The target is an immunoglobulin V-set domain-containing protein from the horse, Equus caballus. The site lies mainly on its beta strands and adjoining loops, where hydrophobic side chains sit among polar and charged ones.

Target sequence: MGRVQGDMYVLLLTFWNLHIAAQLTVESVPPNGIQGKDILLLVSNLPANRLGYVWYKGDRVEPKLQIVSYIINTSEITPGTVYSGREKIYADGSLLFQNATPGDTGYYTLQVIKRTLLTEVGTGQLHVYKPVSKPSI

The binder is an antibody Fv, with its heavy chain (HC) and light chain (LC) each numbered sequentially.

Starting design: VH: QVQLQESGPGLVKPSETLSLTCTVSGSSISRYFWHWVRQPPGKGLEGLGVIVFDDTVYYNSALMSRVTISKDNSKSQVSLKMSSLTAADTAVYYCARDELPPYADVWGQGTTVTVSS VL: DIQMTQSPSSLSASLGDRVTISCSASQGIRDYLNWYQQKPDGTVKLLIYYASSLQSGVPSRFSGSGSGTDYTLTISSLQPEDIATYYCQQFYMAIMTFGGGTKLEIK

Computed backbone of the complex, before any changes:
């Protein structure tokens, strides 16, 4: 039975180290979006003690391409310079693109601001395709 | 265009309380961090503190007993109060907006405060 | 607290020279470092953010480099308007902490 307890201790230490080392991740759900449908940029591995979120268009933090920000303690949402009116941010930082267009295709970067004022950054890719016309429909 | 304007008394007496106001135009107050920074004559820049989204303030530890930073979103103002002034508090005082990621992207022009009898 | 050490404290160079200014942090700051220019009239502006990213409107002769504890601001070809004092500043911790400054003069 020491094997089970030893394995659990190793798993907890490995999980602890993986959790500490785990990076903020952003993934598209579904992985390939269709024009006119909603697509979610899903956020995982959020750091503890979060103060707020900022989303940017592109593969880096670029202040002039800010989409939207979210202040956790007040739930205040503020549109950024490139806000289109179709993005909705959730309390977990995830970003919904309503009625997606092929022009929404590209990289998107989330900045999570911690109460230490340090930030963590995650980048994801969104793909939006036009529907394929069906023959003889 | 974003503009920051510091205002307050130019001359104050020792032991009194300094009150400075940073008036912000062209920018939201609530979604940025706001810094106060000072520069004594002939010396470098010294951060005094930063106020963040939820009005939490992080102060320079050497000054935290004497400094209060606040903001008023409805007036587009960020304020600094500093008590128990001495001649060592003579400086140019700046406010600055913290563009995310944390860096001060817009600075006021500064206001000179002289502490003298 | 994080201490920022900047060198040199002052520097004279000729127009067209390549100028480098060093900044060292007392611990690793993971590129959370900015560079500011303060003109003789006291105006302060951001030059470089995040160690190496050029702020909008800043001439391309300015660049930042480094990692960990050691960072450098470079001016590739010194111009007359570059007379200023340059400050590095960490934002790894909540409060701004500045280097001591480098006063740049033109011979």
């Amino acid at each position: 039975m020491g094997r089970v307890q030893g394995d659990m201790y190793v798993l907890l230490l490995t999980f602890w180290n993986l959790h500490i080392a785990a990076q903020l991740t952003v993934e598209s759900v579904p992985p390939n979006g269709i024009q006119g449908k909603d697509i979610l940029l899903l956020v995982s591995n959020l750091p503890a003690n979060r103060l707020g979120y900022v989303w940017y268009k592109g593969d880096r933090v670029e202040p002039k391409l800010q989409i939207v920000s979210y202040i956790i303690n007040t739930s205040e949402i503020t549109p950024g310079t490139v806000y289109s009116g179709r993005e909705k941010i959730y309390a977990d930082g995830s970003l919904l693109f309503q009625n997606a267009t092929p022009g929404d295709t590209g990289y998107y970067t989330l900045q999570v601001i911690k109460r230490t004022l340090l930030t963590e950054v995650g980048t994801g890719q969104l793909h939006v395709y036009k529907p394929v016309s069906k023959p003889s429909i | 265009q974003v503009q920051l304007q510091e205002s307050g008394p130019g001359l104050v007496k020792p032991s009194e309380t300094l009150s400075l106001t940073c008036t912000v135009s062209g920018s939201s107050i609530s979604r940025y961090f706001w810094h106060w920074v000072r520069q004594p004559p002939g010396k470098g820049l010294e951060g005094l503190g930063v106020i963040v989204f939820d009005d939490t303030v992080y102060y320079n530890s050497a000054l935290m007993s004497r400094v209060t930073i606040s903001k008023d979103n409805s007036k587009s103002q960020v304020s600094l109060k500093m008590s128990s002034l001495t001649a060592a508090d003579t400086a140019v005082y700046y406010c600055a907006r913290d563009e995310l990621p944390p860096y001060a992207d817009v600075w006021g022009q500064g206001t000179t405060v002289t502490v003298s009898s | 607290d994080i201490q920022m050490t900047q060198s040199p404290s002052s520097l004279s160079a000729s127009l067209g020279d390549r100028v480098t200014i060093s900044c060292s942090a007392s611990q690793g700051i993971r590129d959370y470092l900015n560079w500011y220019q303060q003109k003789p009239d006291g105006t302060v502006k951001l030059l470089i953010y995040y160690a190496s990213s050029l702020q909008s409107g800043v001439p391309s002769r300015f660049s930042g480099s480094g990692s960990g504890t050691d960072y450098t601001l470079t001016i590739s070809s010194l111009q007359p308007e570059d007379i200023a004092t340059y400050y590095c500043q960490q934002f790894y911790m909540a409060i701004m902490t500045f280097g001591g400054g480098t006063k740049l003069e033109i011979k």

All structures and outcomes here are computed predictions rather than measurements, and real binding may differ.

At the start, HC CDR1 hydrogen-bonds to target Q66, S69 and E76, while HC CDR2 meets target L51, I71, R115 and L117. HC CDR3 and the LC add packing contacts. Each candidate is compared with the baseline, the best design so far.

## Candidate 1

HC R31W is expected to give a weaker binder and is dropped. The arginine hydrogen-bonds to target Q66 and S69 and rests against T78, whereas the variant cannot be placed reliably. A rigid aromatic ring probably suits this polar patch less well than a flexible, positively charged side chain.

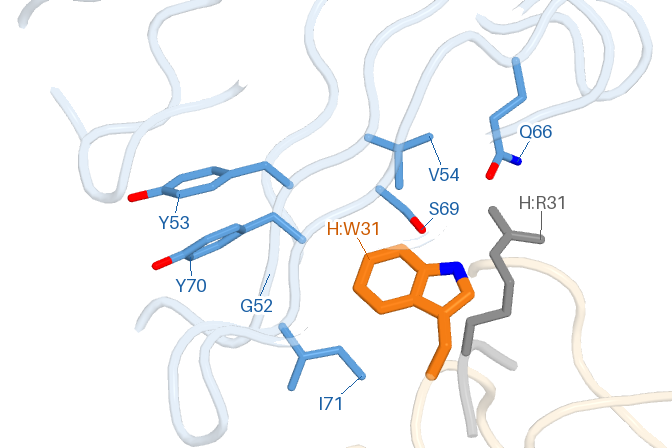
HC R31W is shown with the old side chain in gray, the new one in orange and target residues, including Q66, S69 and I71, in blue. The close-ups each come from a single predicted structure, whose polar contacts are dashed; some don't hold up in repeat predictions, and the text doesn't count them.

## Candidate 2

With HC V50E, predicted binding is much weaker, so valine stays. It only grazes target L117, and the glutamate variant has no dependable pose. A larger, charged side chain may be hard to accommodate beside that leucine.

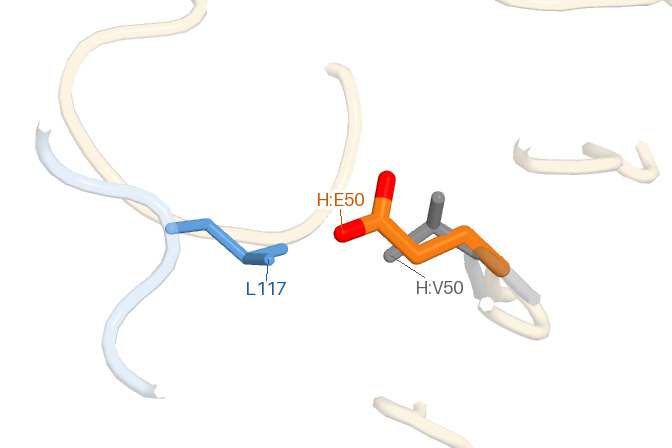
HC V50E is shown beside target L117.

## Candidate 3

Pairing HC D54V with HC Y103H makes predicted binding far weaker, and neither is kept. In the baseline, HC D54 forms a salt bridge with target R115 and touches N73, while HC Y103 lies against target P63. The new contacts are uncertain. Valine cannot form a salt bridge, a plausible cost, but the histidine may also contribute.

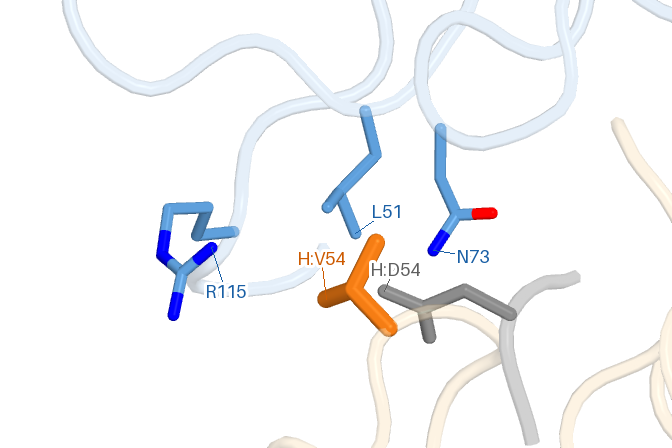
HC D54V appears with target L51, N73 and R115.

## Candidate 4

The candidate carrying HC R31E, HC D54E and LC Y92F is expected to be a much weaker binder and is set aside. No reliable pose emerges. HC R31E reverses a charge near target E76, HC D54E lengthens the partner of target R115, and LC Y92F removes a hydroxyl from the ring touching target L118. Repulsion and a misaligned salt bridge are both possible causes.

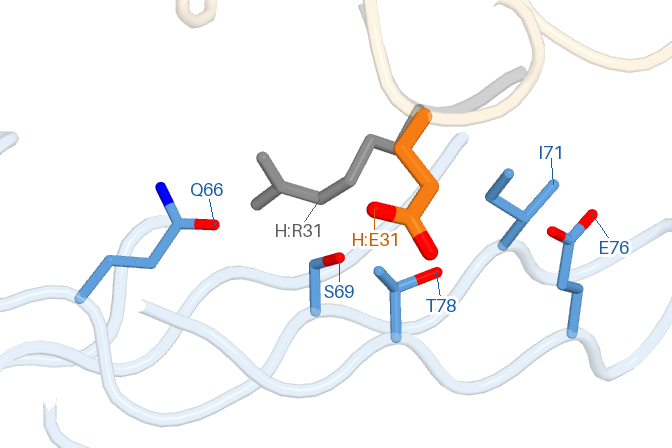
HC R31E is laid onto the earlier pose, near target Q66, S69, E76 and T78.

## Candidate 5

HC Y58H and HC P101T together give stronger predicted binding and enter the baseline. Histidine keeps the tyrosine's hydrogen bond to the target R115 backbone and its contact with L117, and adds T116. Threonine retains target V61 and also reaches P63.

Meanwhile, HC R31 trades its bonds to target Q66 and S69 for a salt bridge with E76, a hydrogen bond to T78 and contact with I71. The broader packing may help, though neither mutation can be credited alone.

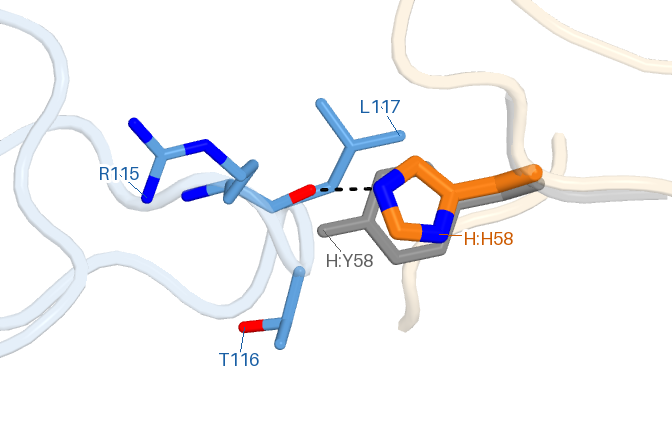
HC Y58H is shown with target R115, T116 and L117, with the old binder laid onto the new pose.

## Candidate 6

Predicted binding is stronger with HC S28R, HC S30T and LC Y32K, and all three are carried forward. HC S28 has no lasting contact, but arginine reaches target E76 with a salt bridge and T78 with a hydrogen bond. HC T30 hydrogen-bonds to target E76, where the baseline serine only brushes I71. The LC position remains peripheral, shifting from target V121 to T119.

HC R31 gives up its salt bridge and returns to target Q66 and S69. The loop now engages both parts of the polar patch, a likely source of the gain.

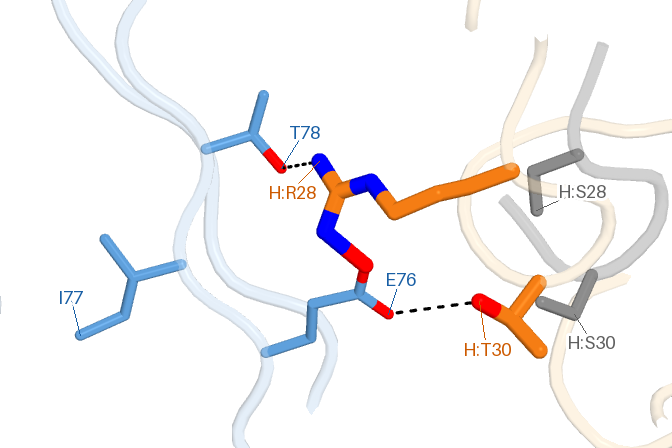
HC S28R and HC S30T appear with target E76, I77 and T78.

## Candidate 7

HC T30V, HC D54P and LC Y50E yield what is expected to be a far weaker binder, leaving the baseline unchanged. Without a trustworthy pose, only the old contacts offer clues. Valine lacks the hydroxyl for bonding to target E76, proline cannot pair with target R115, and glutamate replaces a ring that rests on hydrophobic target V61. Any of these could be costly.

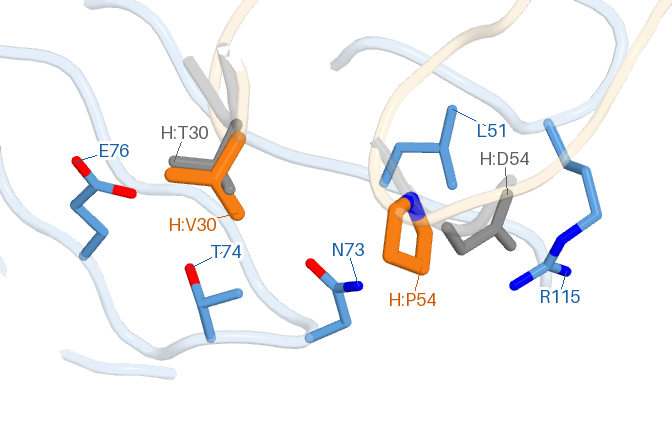
HC D54P and HC T30V are laid onto the earlier pose, near target N73, E76 and R115.

## Candidate 8

Combining HC R28S, HC F53P and LC A51T weakens predicted binding, and the set is discarded. Serine loses the arginine's bonds to target E76 and T78, and HC R31 loses those to target Q66 and S69. Proline preserves the phenylalanine's packing against target L51 and I71, and LC position 51 has no steady contact either way. The lost polar network is therefore the likeliest explanation.

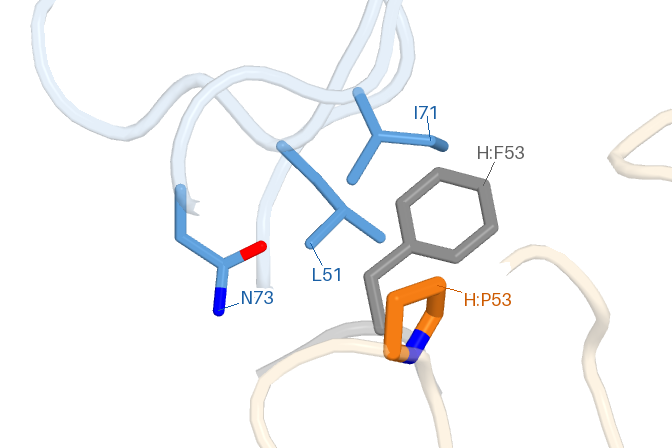
HC F53P is shown with target L51, I71 and N73.

## Candidate 9

A much weaker binder is expected from HC F33I, HC F53V and HC D54K, so none is retained. The baseline's HC F33 covers target I113 and L117, and HC F53 covers target L51 and I71. The variant's placement is unresolved, but lysine would put a positive charge beside target R115. That repulsion may compound any loss of packing.

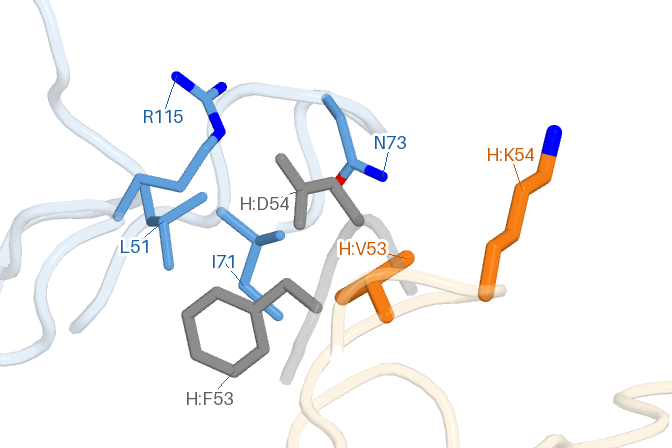
HC F53V and HC D54K are laid onto the earlier pose, beside target L51, I71 and R115.

## Candidate 10

When HC R31W is joined by HC V52L, predicted binding is weaker and the baseline stands. Tryptophan lies against target V54, S69 and I71 but lacks the arginine's hydrogen bonds to Q66 and S69. Leucine keeps target L51 and L117 and adds R115. The extra packing apparently does not compensate for losing the arginine.

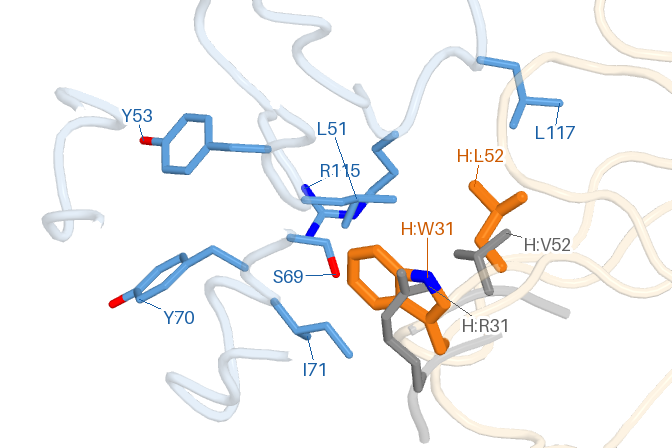
HC R31W and HC V52L appear with target L51, S69, I71, R115 and L117.

## Candidate 11

With HC F33L, HC V52P and HC F53P, the design is expected to be a stronger binder and becomes the baseline. The mutated residues themselves touch less of the target: HC L33 only skims L117, HC P52 keeps L117 but loses L51, and HC P53 retains L51 and I71.

Elsewhere, HC L100 gains target V54 and I71, LC K32 hydrogen-bonds to target T119, and HC R31 leaves target I71. The adjacent prolines may stiffen CDR2 in a useful shape, but the contacts do not establish the cause.

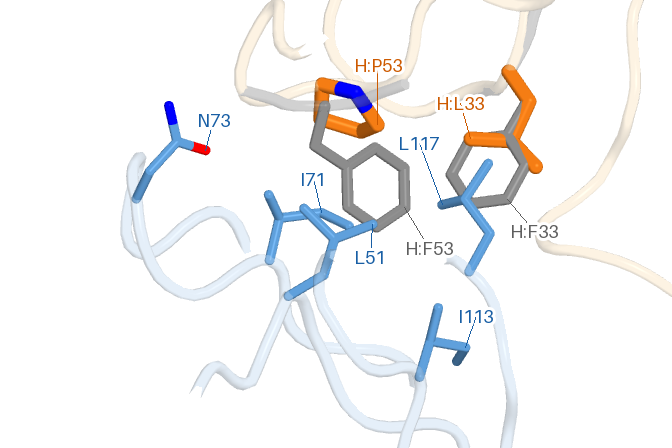
HC F53P and HC F33L are shown with target L51, I71, I113 and L117.

## Candidate 12

Predicted binding becomes far weaker with HC T30Y, HC V50F and HC T101L, and all are dropped. In the baseline, HC T30 hydrogen-bonds to target E76, HC V50 contacts target L117, and HC T101 lightly touches target Q111, I113, L117 and T119. Each replacement is larger, suggesting crowding, although there is no reliable pose to confirm it.

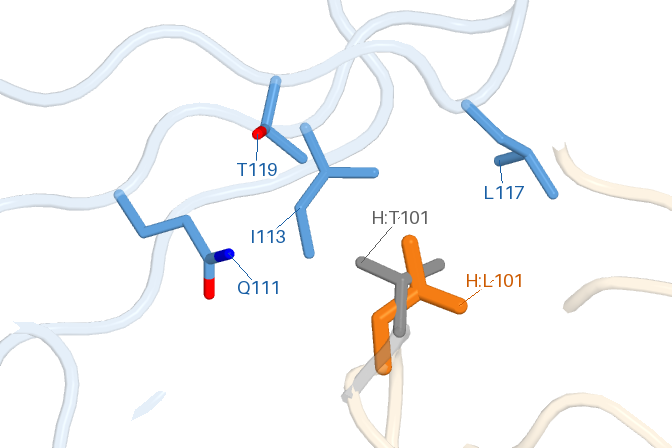
HC T101L appears among target Q111, I113, L117 and T119.

## Candidate 13

HC P102N alone strengthens predicted binding and joins the baseline. Asparagine keeps the proline's contact with target P63 and adds a hydrogen bond to target Y56. Further hydrogen bonds link HC E99 to target Q66 and the HC P53 backbone to target N73, while some contacts lapse, including that of HC L100 with target I71. The polar amide probably helps both directly and by letting the loops resettle.

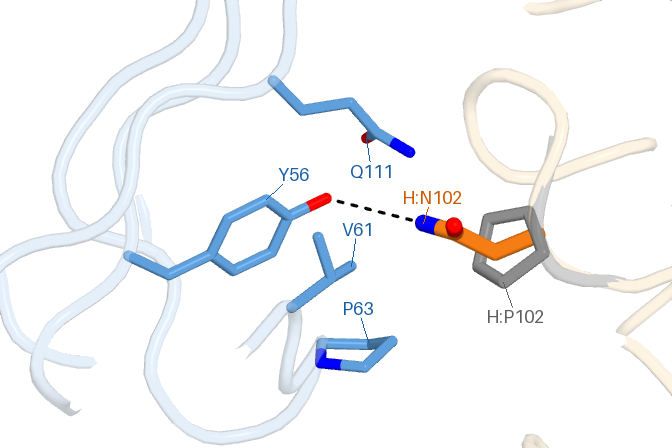
HC P102N is shown with target Y56, V61, P63 and Q111.

## Candidate 14

HC R31Y, LC L54I and LC S56P are expected to make a weaker binder and are not adopted. Tyrosine keeps the hydrogen bond to target Q66 and the contact with T78, but merely rests against S69. Both LC positions lose touch with target K64, including a backbone hydrogen bond from LC L54. These losses seem to outweigh a new bond between LC S53 and target E62.

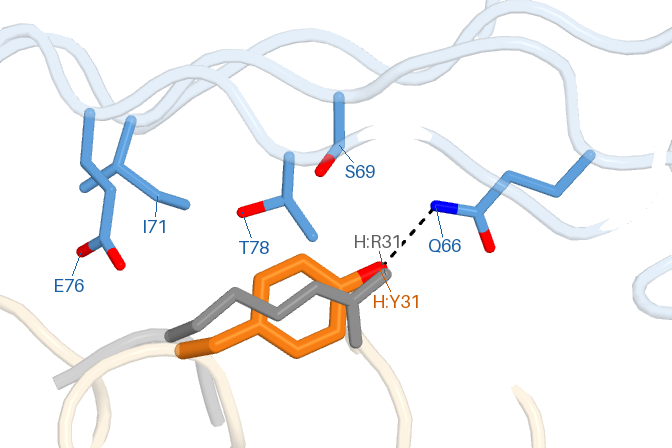
HC R31Y appears with target Q66, S69 and T78.

## Candidate 15

Together, HC R28W, HC V50L and LC Y50E leave predicted binding much weaker, and the baseline is kept. Tryptophan forfeits the arginine's bonds to target E76 and T78. Glutamate scarcely reaches target V61, where tyrosine covers both V61 and P63. Leucine gains contact with target L117, but HC L33 loses it, and HC R31 no longer bonds to target Q66 and S69. The damage is plausibly spread across several patches.

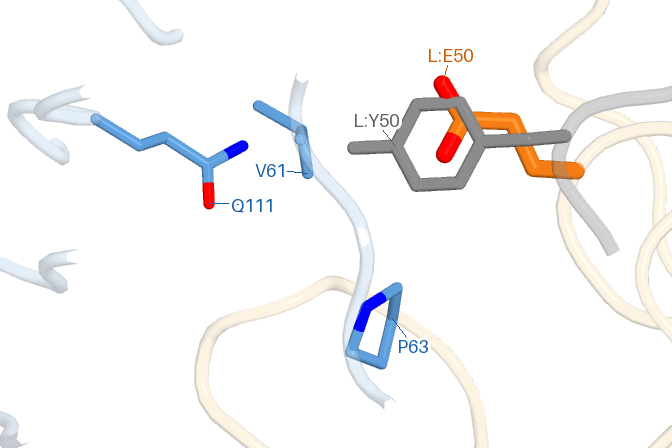
LC Y50E is shown with target V61, P63 and Q111.

## What the target wants

The best design is candidate 13, whose predicted binding is far stronger than that of the starting design. It carries HC S28R, S30T, F33L, V52P, F53P, Y58H, P101T and P102N, along with LC Y32K.

Final design: VH: QVQLQESGPGLVKPSETLSLTCTVSGSRITRYLWHWVRQPPGKGLEGLGVIPPDDTVHYNSALMSRVTISKDNSKSQVSLKMSSLTAADTAVYYCARDELTNYADVWGQGTTVTVSS VL: DIQMTQSPSSLSASLGDRVTISCSASQGIRDKLNWYQQKPDGTVKLLIYYASSLQSGVPSRFSGSGSGTDYTLTISSLQPEDIATYYCQQFYMAIMTFGGGTKLEIK

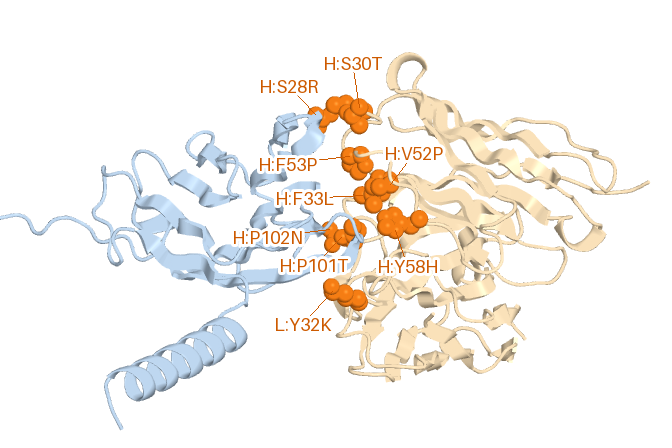
The final complex shows the target in pale blue, the binder in pale orange and the side chains that differ from the start as orange spheres.

The predictions favor hydrogen-bond donors and positive charge facing target Q66, S69, E76 and T78, supplied by HC R28, T30 and R31. At target R115, they favor the short acidic HC D54 for the side chain and HC H58 for the backbone. Every candidate that replaces this aspartate fares far worse, although each also carries other mutations.

For the hydrophobic surface of target L51, V54, I71, I113 and L117, the favored partners are aliphatic: HC L33, P52, P53 and L100, and LC A94. The target loop from V61 to K64 is met by the rings of HC Y103, LC Y49 and LC Y50. Beside them, the amide of HC N102 suits target Y56, and this is the only gain traced to a single mutation.

The predictions argue against aromatic or acidic replacements for HC R31, larger or charged residues at HC V50, an acid at LC Y50, and removing the charge of HC R28 or D54. Of these changes, only HC R31W and HC V50E are tested alone, so the other cautions are inferred from combinations.